Scientist: The target is the bacterial UPF0250 protein THIOKS12310021: MAESKPPSRPIPSGAPAPTPEVSEPVLVFPCRFPIKAMGLADASFEALVVEIVSRHAPRPAEADVSARLSSGGKWVSVTLTIQAESRAQLDAIYCDLTAHESVVWVL

The starting design is a 68-residue minibinder: PQRLRDLRELIKLTIEEAKKDNISEVEMGEFRLPFNSPDDMEKYFDSLSDEELMRIYEMYVLPKPLAQ

Predicted starting complex, target first:
Amino acid sequence: MAESKPPSRPIPSGAPAPTPEVSEPVLVFPCRFPIKAMGLADASFEALVVEIVSRHAPRPAEADVSARLSSGGKWVSVTLTIQAESRAQLDAIYCDLTAHESVVWVL
Amino acid sequence: PQRLRDLRELIKLTIEEAKKDNISEVEMGEFRLPFNSPDDMEKYFDSLSDEELMRIYEMYVLPKPLAQ
């Protein structure tokens, strides 16, 4: 059984309970994995995301990095597609991304 | 009211990106919030009151304390 952690911060009330009928995706490594980080649209955010990911994976090619602005231009989604080599690698990337104050959340 | 508009804009972007790649989870700080589908993720956020949205804004959008 995978261990669950208690949340370290309050979550919004009314969050849906996980359904046991939804199985986790089966990842077969290595695989192409799109990492999407959300933050304020500013000139530094893409470079920040690339830097964090590069601690754990080879620096992505320009074709594997894209960005999409929100409709009002306030926010940006940076997508980095990597060749993920293991679940531990992905977990480390997501942990570092979500720990950074400039990253609001990650898909 | 500006904070709510900003947050709703971010949520819209997030849902569009989740639908593009069929992603059903969002990582918010140390918490993973799973859904059955991107459509269910959208319905969840659509169901939140202004007060609940402001709590999300204060918890996850504002900068973390300077303890880093």

What does the site look like?

Colleague: The binder's first helix lies across the target's strands, meeting hydrophobic Met38, Trp75, Trp105 and Leu107 and forming salt bridges with target Lys36, Arg68 and Lys74. Its first strand pairs with the backbone of target Val106. Every structure and every effect on binding here comes from computational prediction rather than measurement.

Scientist: Each trial makes a swap in the baseline, the best design so far. What happens with Asp6Gly, in the binder's first helix?

Colleague: Predicted affinity decreases. Glycine keeps the backbone hydrogen bond to target Trp75 but gives up the packing and salt bridge with target Lys74, and the binder shifts. The lost charge pair may be responsible, as may glycine's tendency to loosen helices.

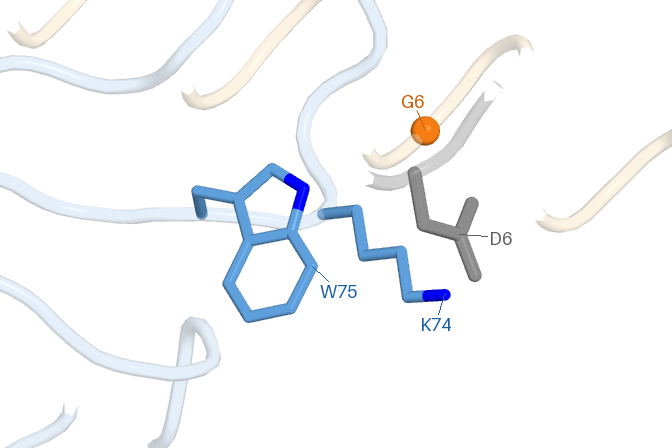
Asp6Gly with target Lys74 and Trp75, showing the old side chain in gray, the new residue in orange and the target's residues in blue. Here and below, any dashes link polar atoms that lie close in one sampled model; only those that persist from model to model count as bonds in the text.

Scientist: What about Glu27Tyr, in the first strand?

Colleague: Predicted affinity increases, and this becomes the baseline. Both residues lie against target Tyr94 and Val106 and share a backbone hydrogen bond with the latter. Since the partners are unchanged, a likely explanation is that a ring suits this largely nonpolar patch better than a carboxylate.

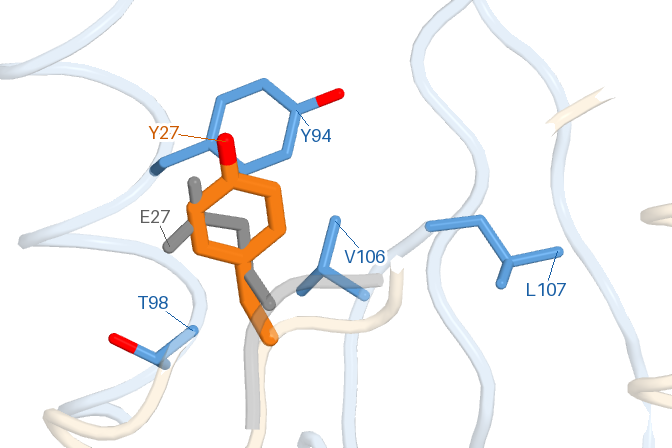
Glu27Tyr with target Tyr94, Thr98, Val106 and Leu107.

Scientist: And Phe31Val, in the second strand?

Colleague: Predicted affinity is about the same, so Phe31 stays. Neither side chain touches the target consistently. Elsewhere, gains such as binder Phe45 meeting target Trp105 may balance losses such as binder Leu10 leaving target Val104.

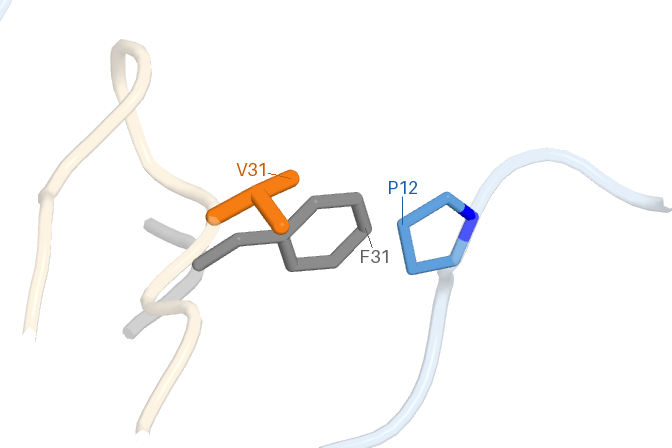
Phe31Val with target Pro12.

Scientist: How does Arg32Phe fare, one position along?

Colleague: It decreases predicted affinity. Arginine has no lasting partner in this baseline, whereas phenylalanine reaches target Pro12. Binder Ala18 also loses touch with target Leu107, but the contacts don't clearly explain the result.

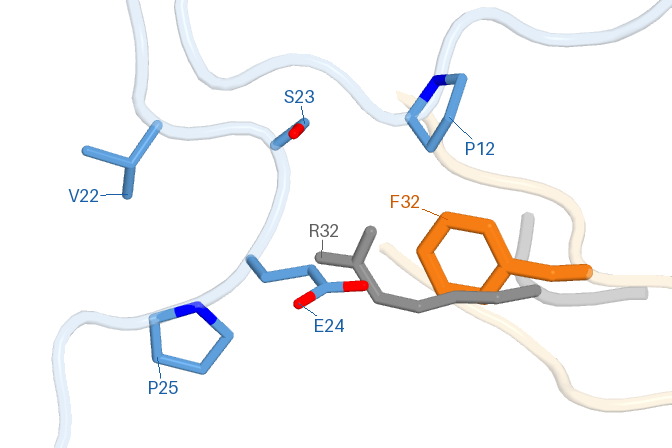
Arg32Phe with target Pro12, Val22, Ser23, Glu24 and Pro25.

Scientist: What does Phe35Tyr do, in the loop after that strand?

Colleague: Predicted affinity decreases here. The swap adds only a hydroxyl, and neither ring has a stable contact with the target, so the interface offers no explanation.

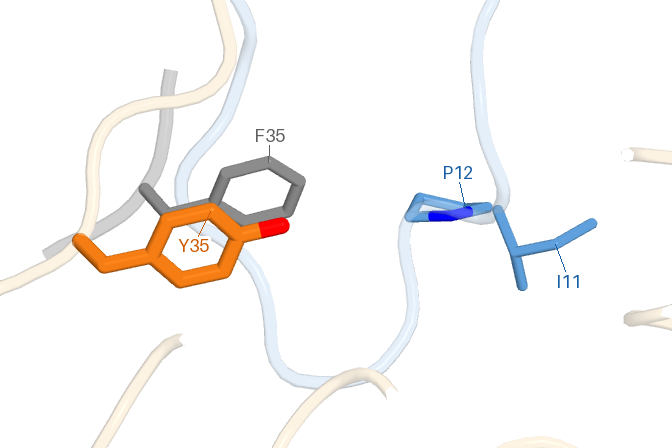
Phe35Tyr with target Ile11 and Pro12.

Scientist: Back in the first helix, what comes of Ala18Leu?

Colleague: A decrease in predicted affinity. Leucine rests on target Leu107, just as alanine does. Some packing appears elsewhere, but binder Glu17 leaves target Met38, and binder Gly29 loses its hydrogen bond to target Thr98. The extra bulk may disturb the surrounding fit.

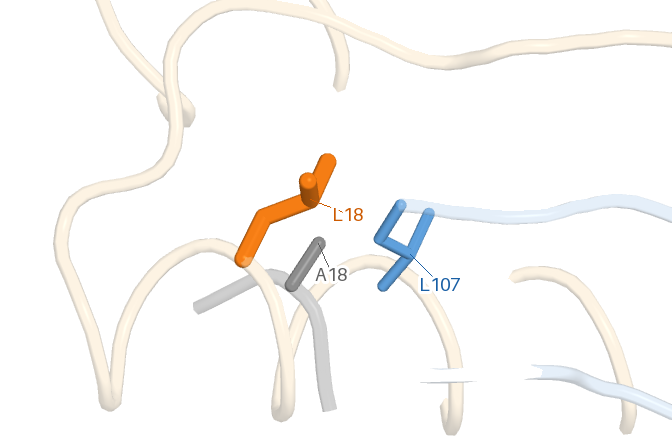
Ala18Leu with target Leu107.

Scientist: And Ile56Ser, in the third helix?

Colleague: This swap decreases predicted affinity. Isoleucine sits against target Trp105, a contact that small, polar serine fails to keep. The binder moves, and although its Phe45 and Val61 now reach that tryptophan, they apparently cannot replace the hydrophobic cover isoleucine provides.

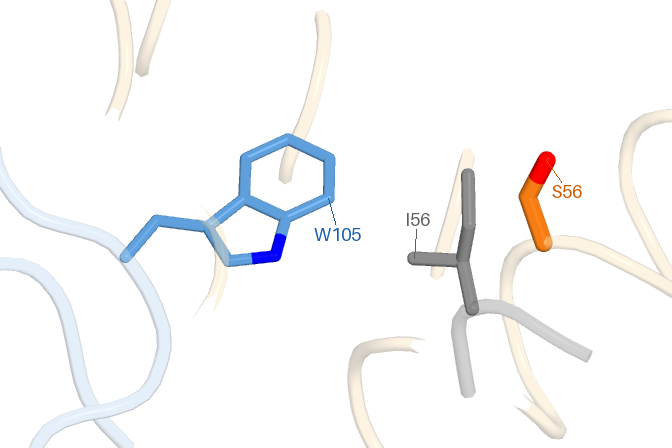
Ile56Ser with target Trp105.

Scientist: What happens with Tyr27Phe, in the first strand?

Colleague: Predicted affinity holds steady, and the baseline keeps tyrosine. Phenylalanine preserves the packing against target Tyr94 and Val106, along with the backbone pairing. That suggests the ring matters and the hydroxyl adds little.

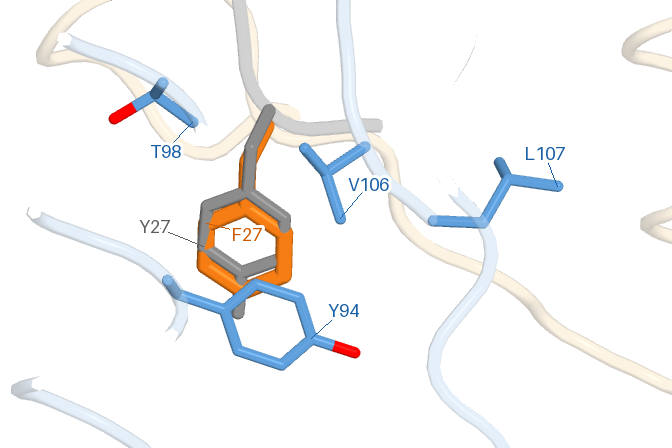
Tyr27Phe with target Tyr94, Thr98, Val106 and Leu107.

Scientist: How about Glu30Pro, in the loop between the binder's strands?

Colleague: It leaves predicted affinity essentially unchanged and isn't kept. Neither residue engages the target consistently in this trial, and the loop seems to tolerate both the lost charge and proline's restricted backbone.

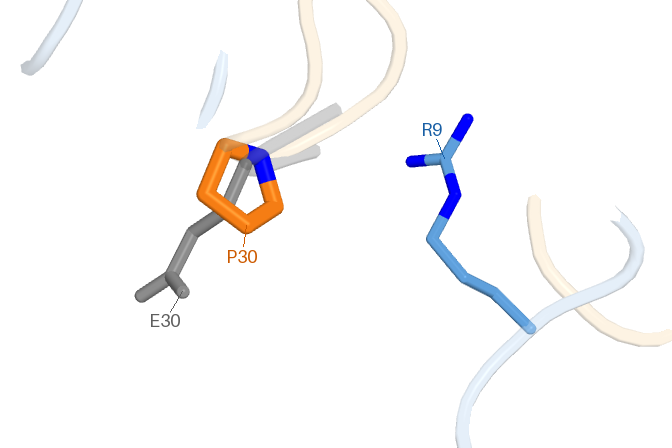
Glu30Pro with target Arg9.

Scientist: What does Thr14Phe do, in the first helix?

Colleague: Predicted affinity decreases sharply. Threonine touches target Trp105 and Leu107 and hydrogen-bonds to the tryptophan. Phenylalanine drops that bond, keeps both neighbours and adds target Met38, while binder Leu10 and Gly29 lose contacts with target Val104 and Thr98, respectively. The ring is probably too large for the space between helix and sheet.

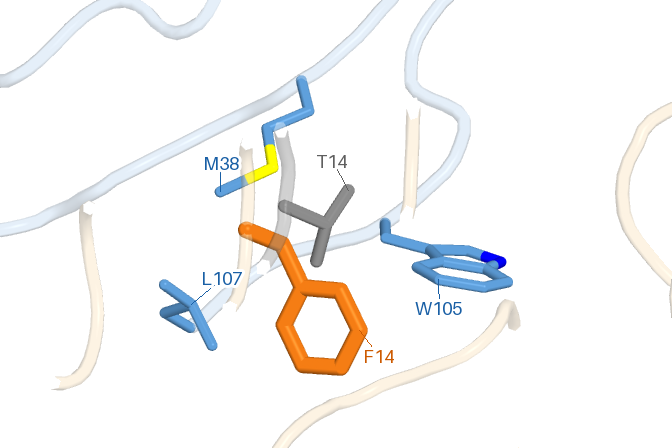
Thr14Phe with target Met38, Trp105 and Leu107.

Scientist: And Leu48Val, in the loop after the second helix?

Colleague: The trial shows a decrease in predicted affinity. Neither residue has a regular target partner, so the effect is presumably indirect. The binder gains contacts with the target's N-terminal stretch, while its first helix loses some with target Val104, Trp105 and Leu107, perhaps through altered packing within the binder.

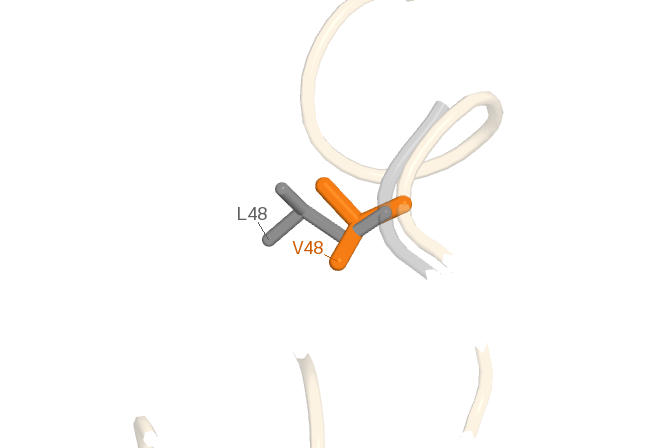
Leu48Val, with the old binder overlaid on the new pose and no target residue near enough to draw.

Scientist: What about Thr14Val, in the first helix?

Colleague: Predicted affinity increases, so Val14 joins Tyr27 in the baseline. Valine gives up the hydrogen bond to target Trp105 but still packs against it and Leu107, and adds target Met38. Binder Gly29 also trades its bond to target Thr98 for backbone pairing with target Val104. Valine is close to threonine in size, with a methyl replacing the hydroxyl, which plausibly suits these hydrophobic neighbours. Phenylalanine touches the same residues, so size probably separates the outcomes.

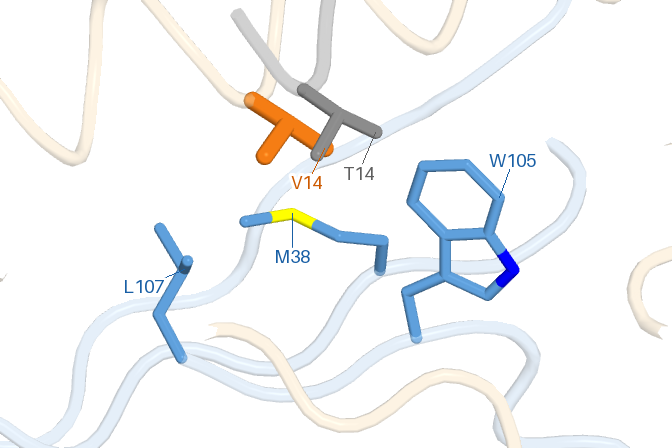
Thr14Val with target Met38, Trp105 and Leu107.

Scientist: How does Tyr27His fare, in the first strand?

Colleague: There is little change in predicted affinity, and tyrosine remains. Histidine keeps the contacts with target Tyr94, Thr98 and Val106, although binder Gly29 loses its pairing with target Val104. A smaller, more polar ring appears to serve about as well.

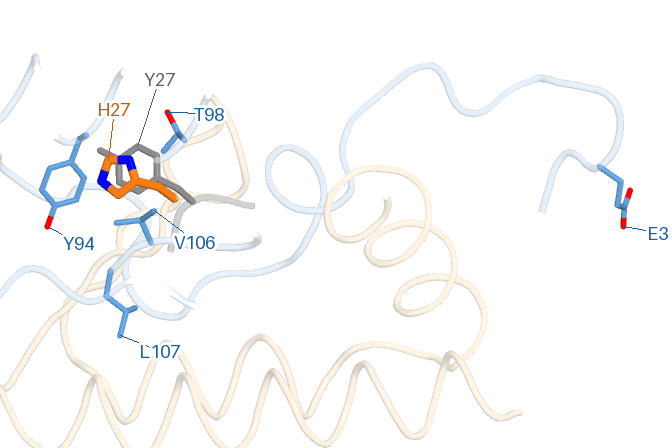
Tyr27His with target Glu3, Tyr94, Thr98, Val106 and Leu107.

Scientist: And Glu9Leu, in the first helix?

Colleague: Predicted affinity stays level, so the baseline stands. Glutamate hydrogen-bonds to target Ser70 and the backbone of target Gly72, Gly73 and Lys74, while leucine only grazes target Ser70, Ser71 and Trp75. Either that network contributes little overall, or new packing of binder Leu33 and Tyr44 against target Pro12 compensates.

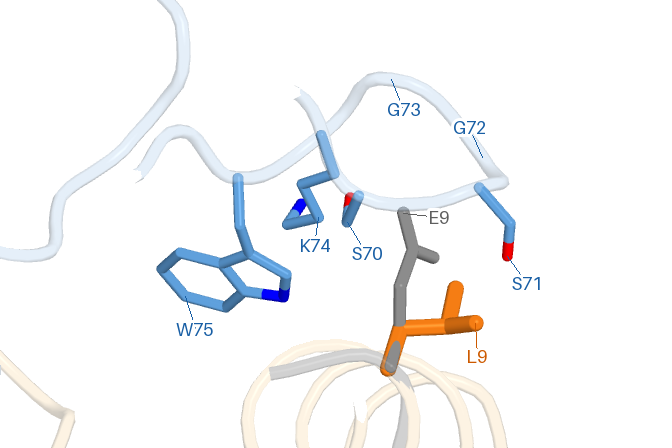
Glu9Leu with target Ser70 through Trp75.

Scientist: What comes of Leu7Met, in the same helix?

Colleague: No appreciable change in predicted affinity, and leucine is retained. Both side chains lean on target Trp105, so these similarly sized hydrophobic residues seem interchangeable here.

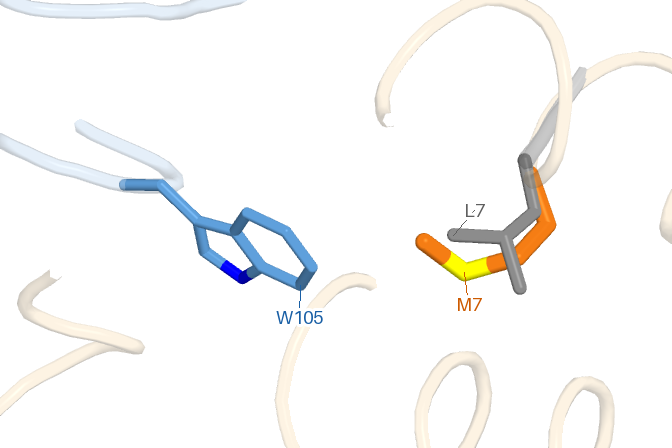
Leu7Met with target Trp105.

Scientist: What happens with Val61Lys, in the third helix?

Colleague: Predicted affinity is much the same, and valine stays. Its packing against target Trp75, Val104 and Trp105 gives way to lysine's hydrogen bonds with the backbone of target Thr98, His100 and Val103. Binder Leu62 and Pro63 pick up target Trp75, so the exchange may be roughly even.

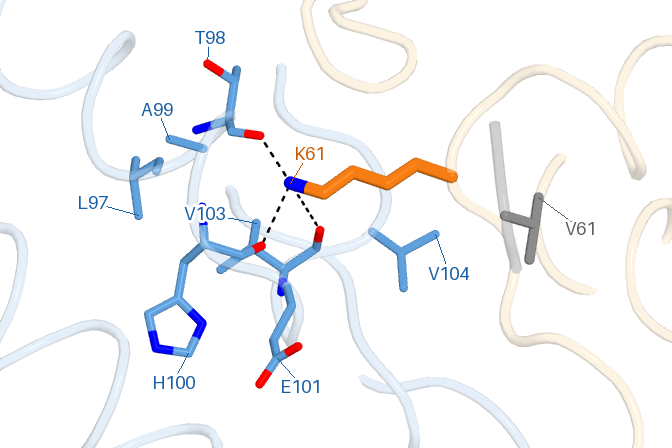
Val61Lys with target Leu97 through Glu101, Val103 and Val104.

Scientist: How about Phe31Lys, in the second strand?

Colleague: The swap hardly moves predicted affinity and isn't carried forward. In this baseline phenylalanine touches target Ile11, whereas lysine finds no lasting partner. The binder shifts, and its Glu25 and Arg32 meet that isoleucine instead, possibly covering the loss.

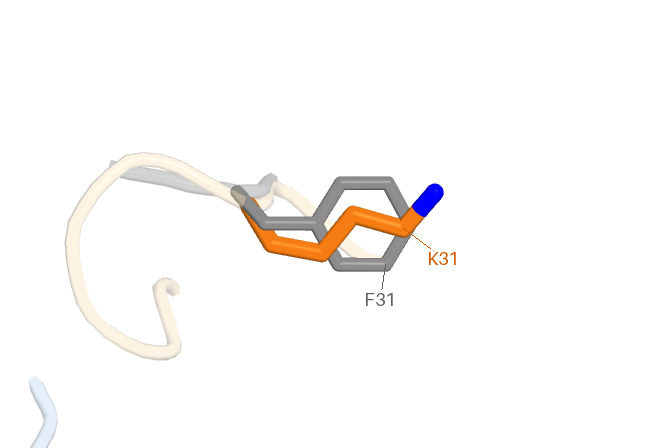
Phe31Lys, with the old binder overlaid on the new pose and no target residue near enough to draw.

Scientist: What does Pro65Leu do, in the third helix?

Colleague: It increases predicted affinity and enters the baseline. Proline makes no consistent target contact, but leucine settles against target Leu40 and Trp75. Binder Lys64 also gains hydrogen bonds to the backbone of target Thr98, His100 and Val103. The added hydrophobic packing probably helps, and removing proline may let the helix place that lysine better.

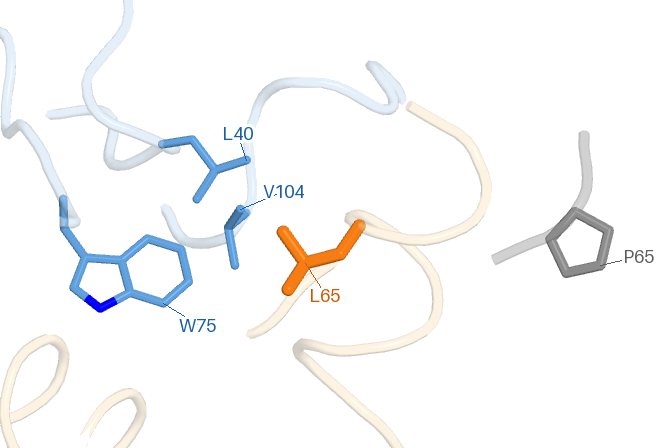
Pro65Leu with target Leu40, Trp75 and Val104, the old binder overlaid on the new pose.

Scientist: And Arg32Tyr, in the second strand?

Colleague: Predicted affinity is effectively unchanged, so arginine stays. It only brushes target Glu24, and tyrosine has no settled contact, so there seems to be little at stake locally. Binder Val26 loses its packing against target Trp105 without an evident cost.

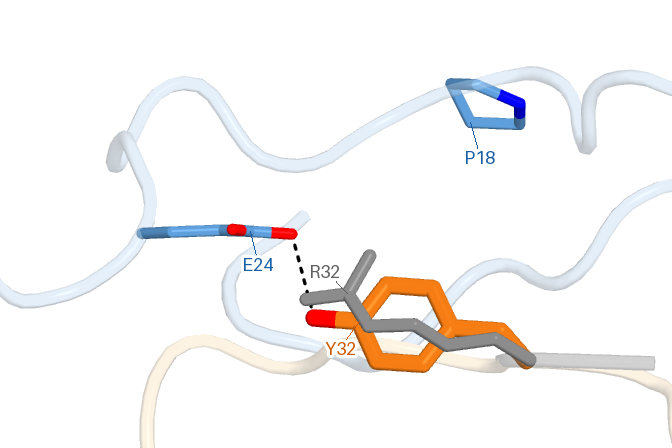
Arg32Tyr with target Pro18 and Glu24.

Scientist: Which design comes out best overall?

Colleague: The one carrying Thr14Val, Glu27Tyr and Pro65Leu, whose predicted affinity is far higher than the starting design's and whose interface is modelled with confidence: PQRLRDLRELIKLVIEEAKKDNISEVYMGEFRLPFNSPDDMEKYFDSLSDEELMRIYEMYVLPKLLAQ

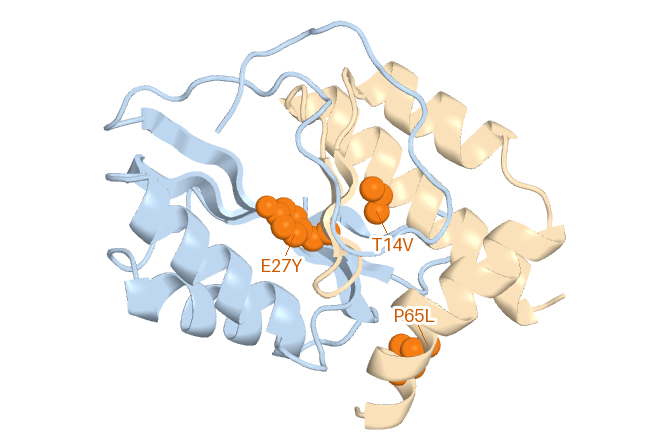
The final complex, with the target pale blue, the binder pale orange and the side chains that differ from the start as orange spheres.

Scientist: So what does this target want from a binder?

Colleague: The predictions favor well-fitted hydrophobic cover for its strands. Target Trp105 is central, surrounded by binder residues including Leu7, Leu10, Ile11, Val14, Ile56 and Val61. On the binder, the preferences are a compact nonpolar side chain at 14, a small one at 18, a ring at 27 where the backbone pairs with target Val106, and leucine at 65 to reach target Leu40 and Trp75.

Around that core, binder Asp6, Glu16, Glu17 and Asp21 pair with the target's basic Lys74, Arg68 and Lys36, though of these acids only Asp6 is probed by a swap. Binder positions 9, 30, 31 and 61 tolerate the changes tried.

The predictions disfavor bulk at 14 most strongly, and also leucine at 18, glycine at 6 and serine at 56. Positions with little target contact need care too, since Arg32Phe, Phe35Tyr and Leu48Val each decrease predicted affinity.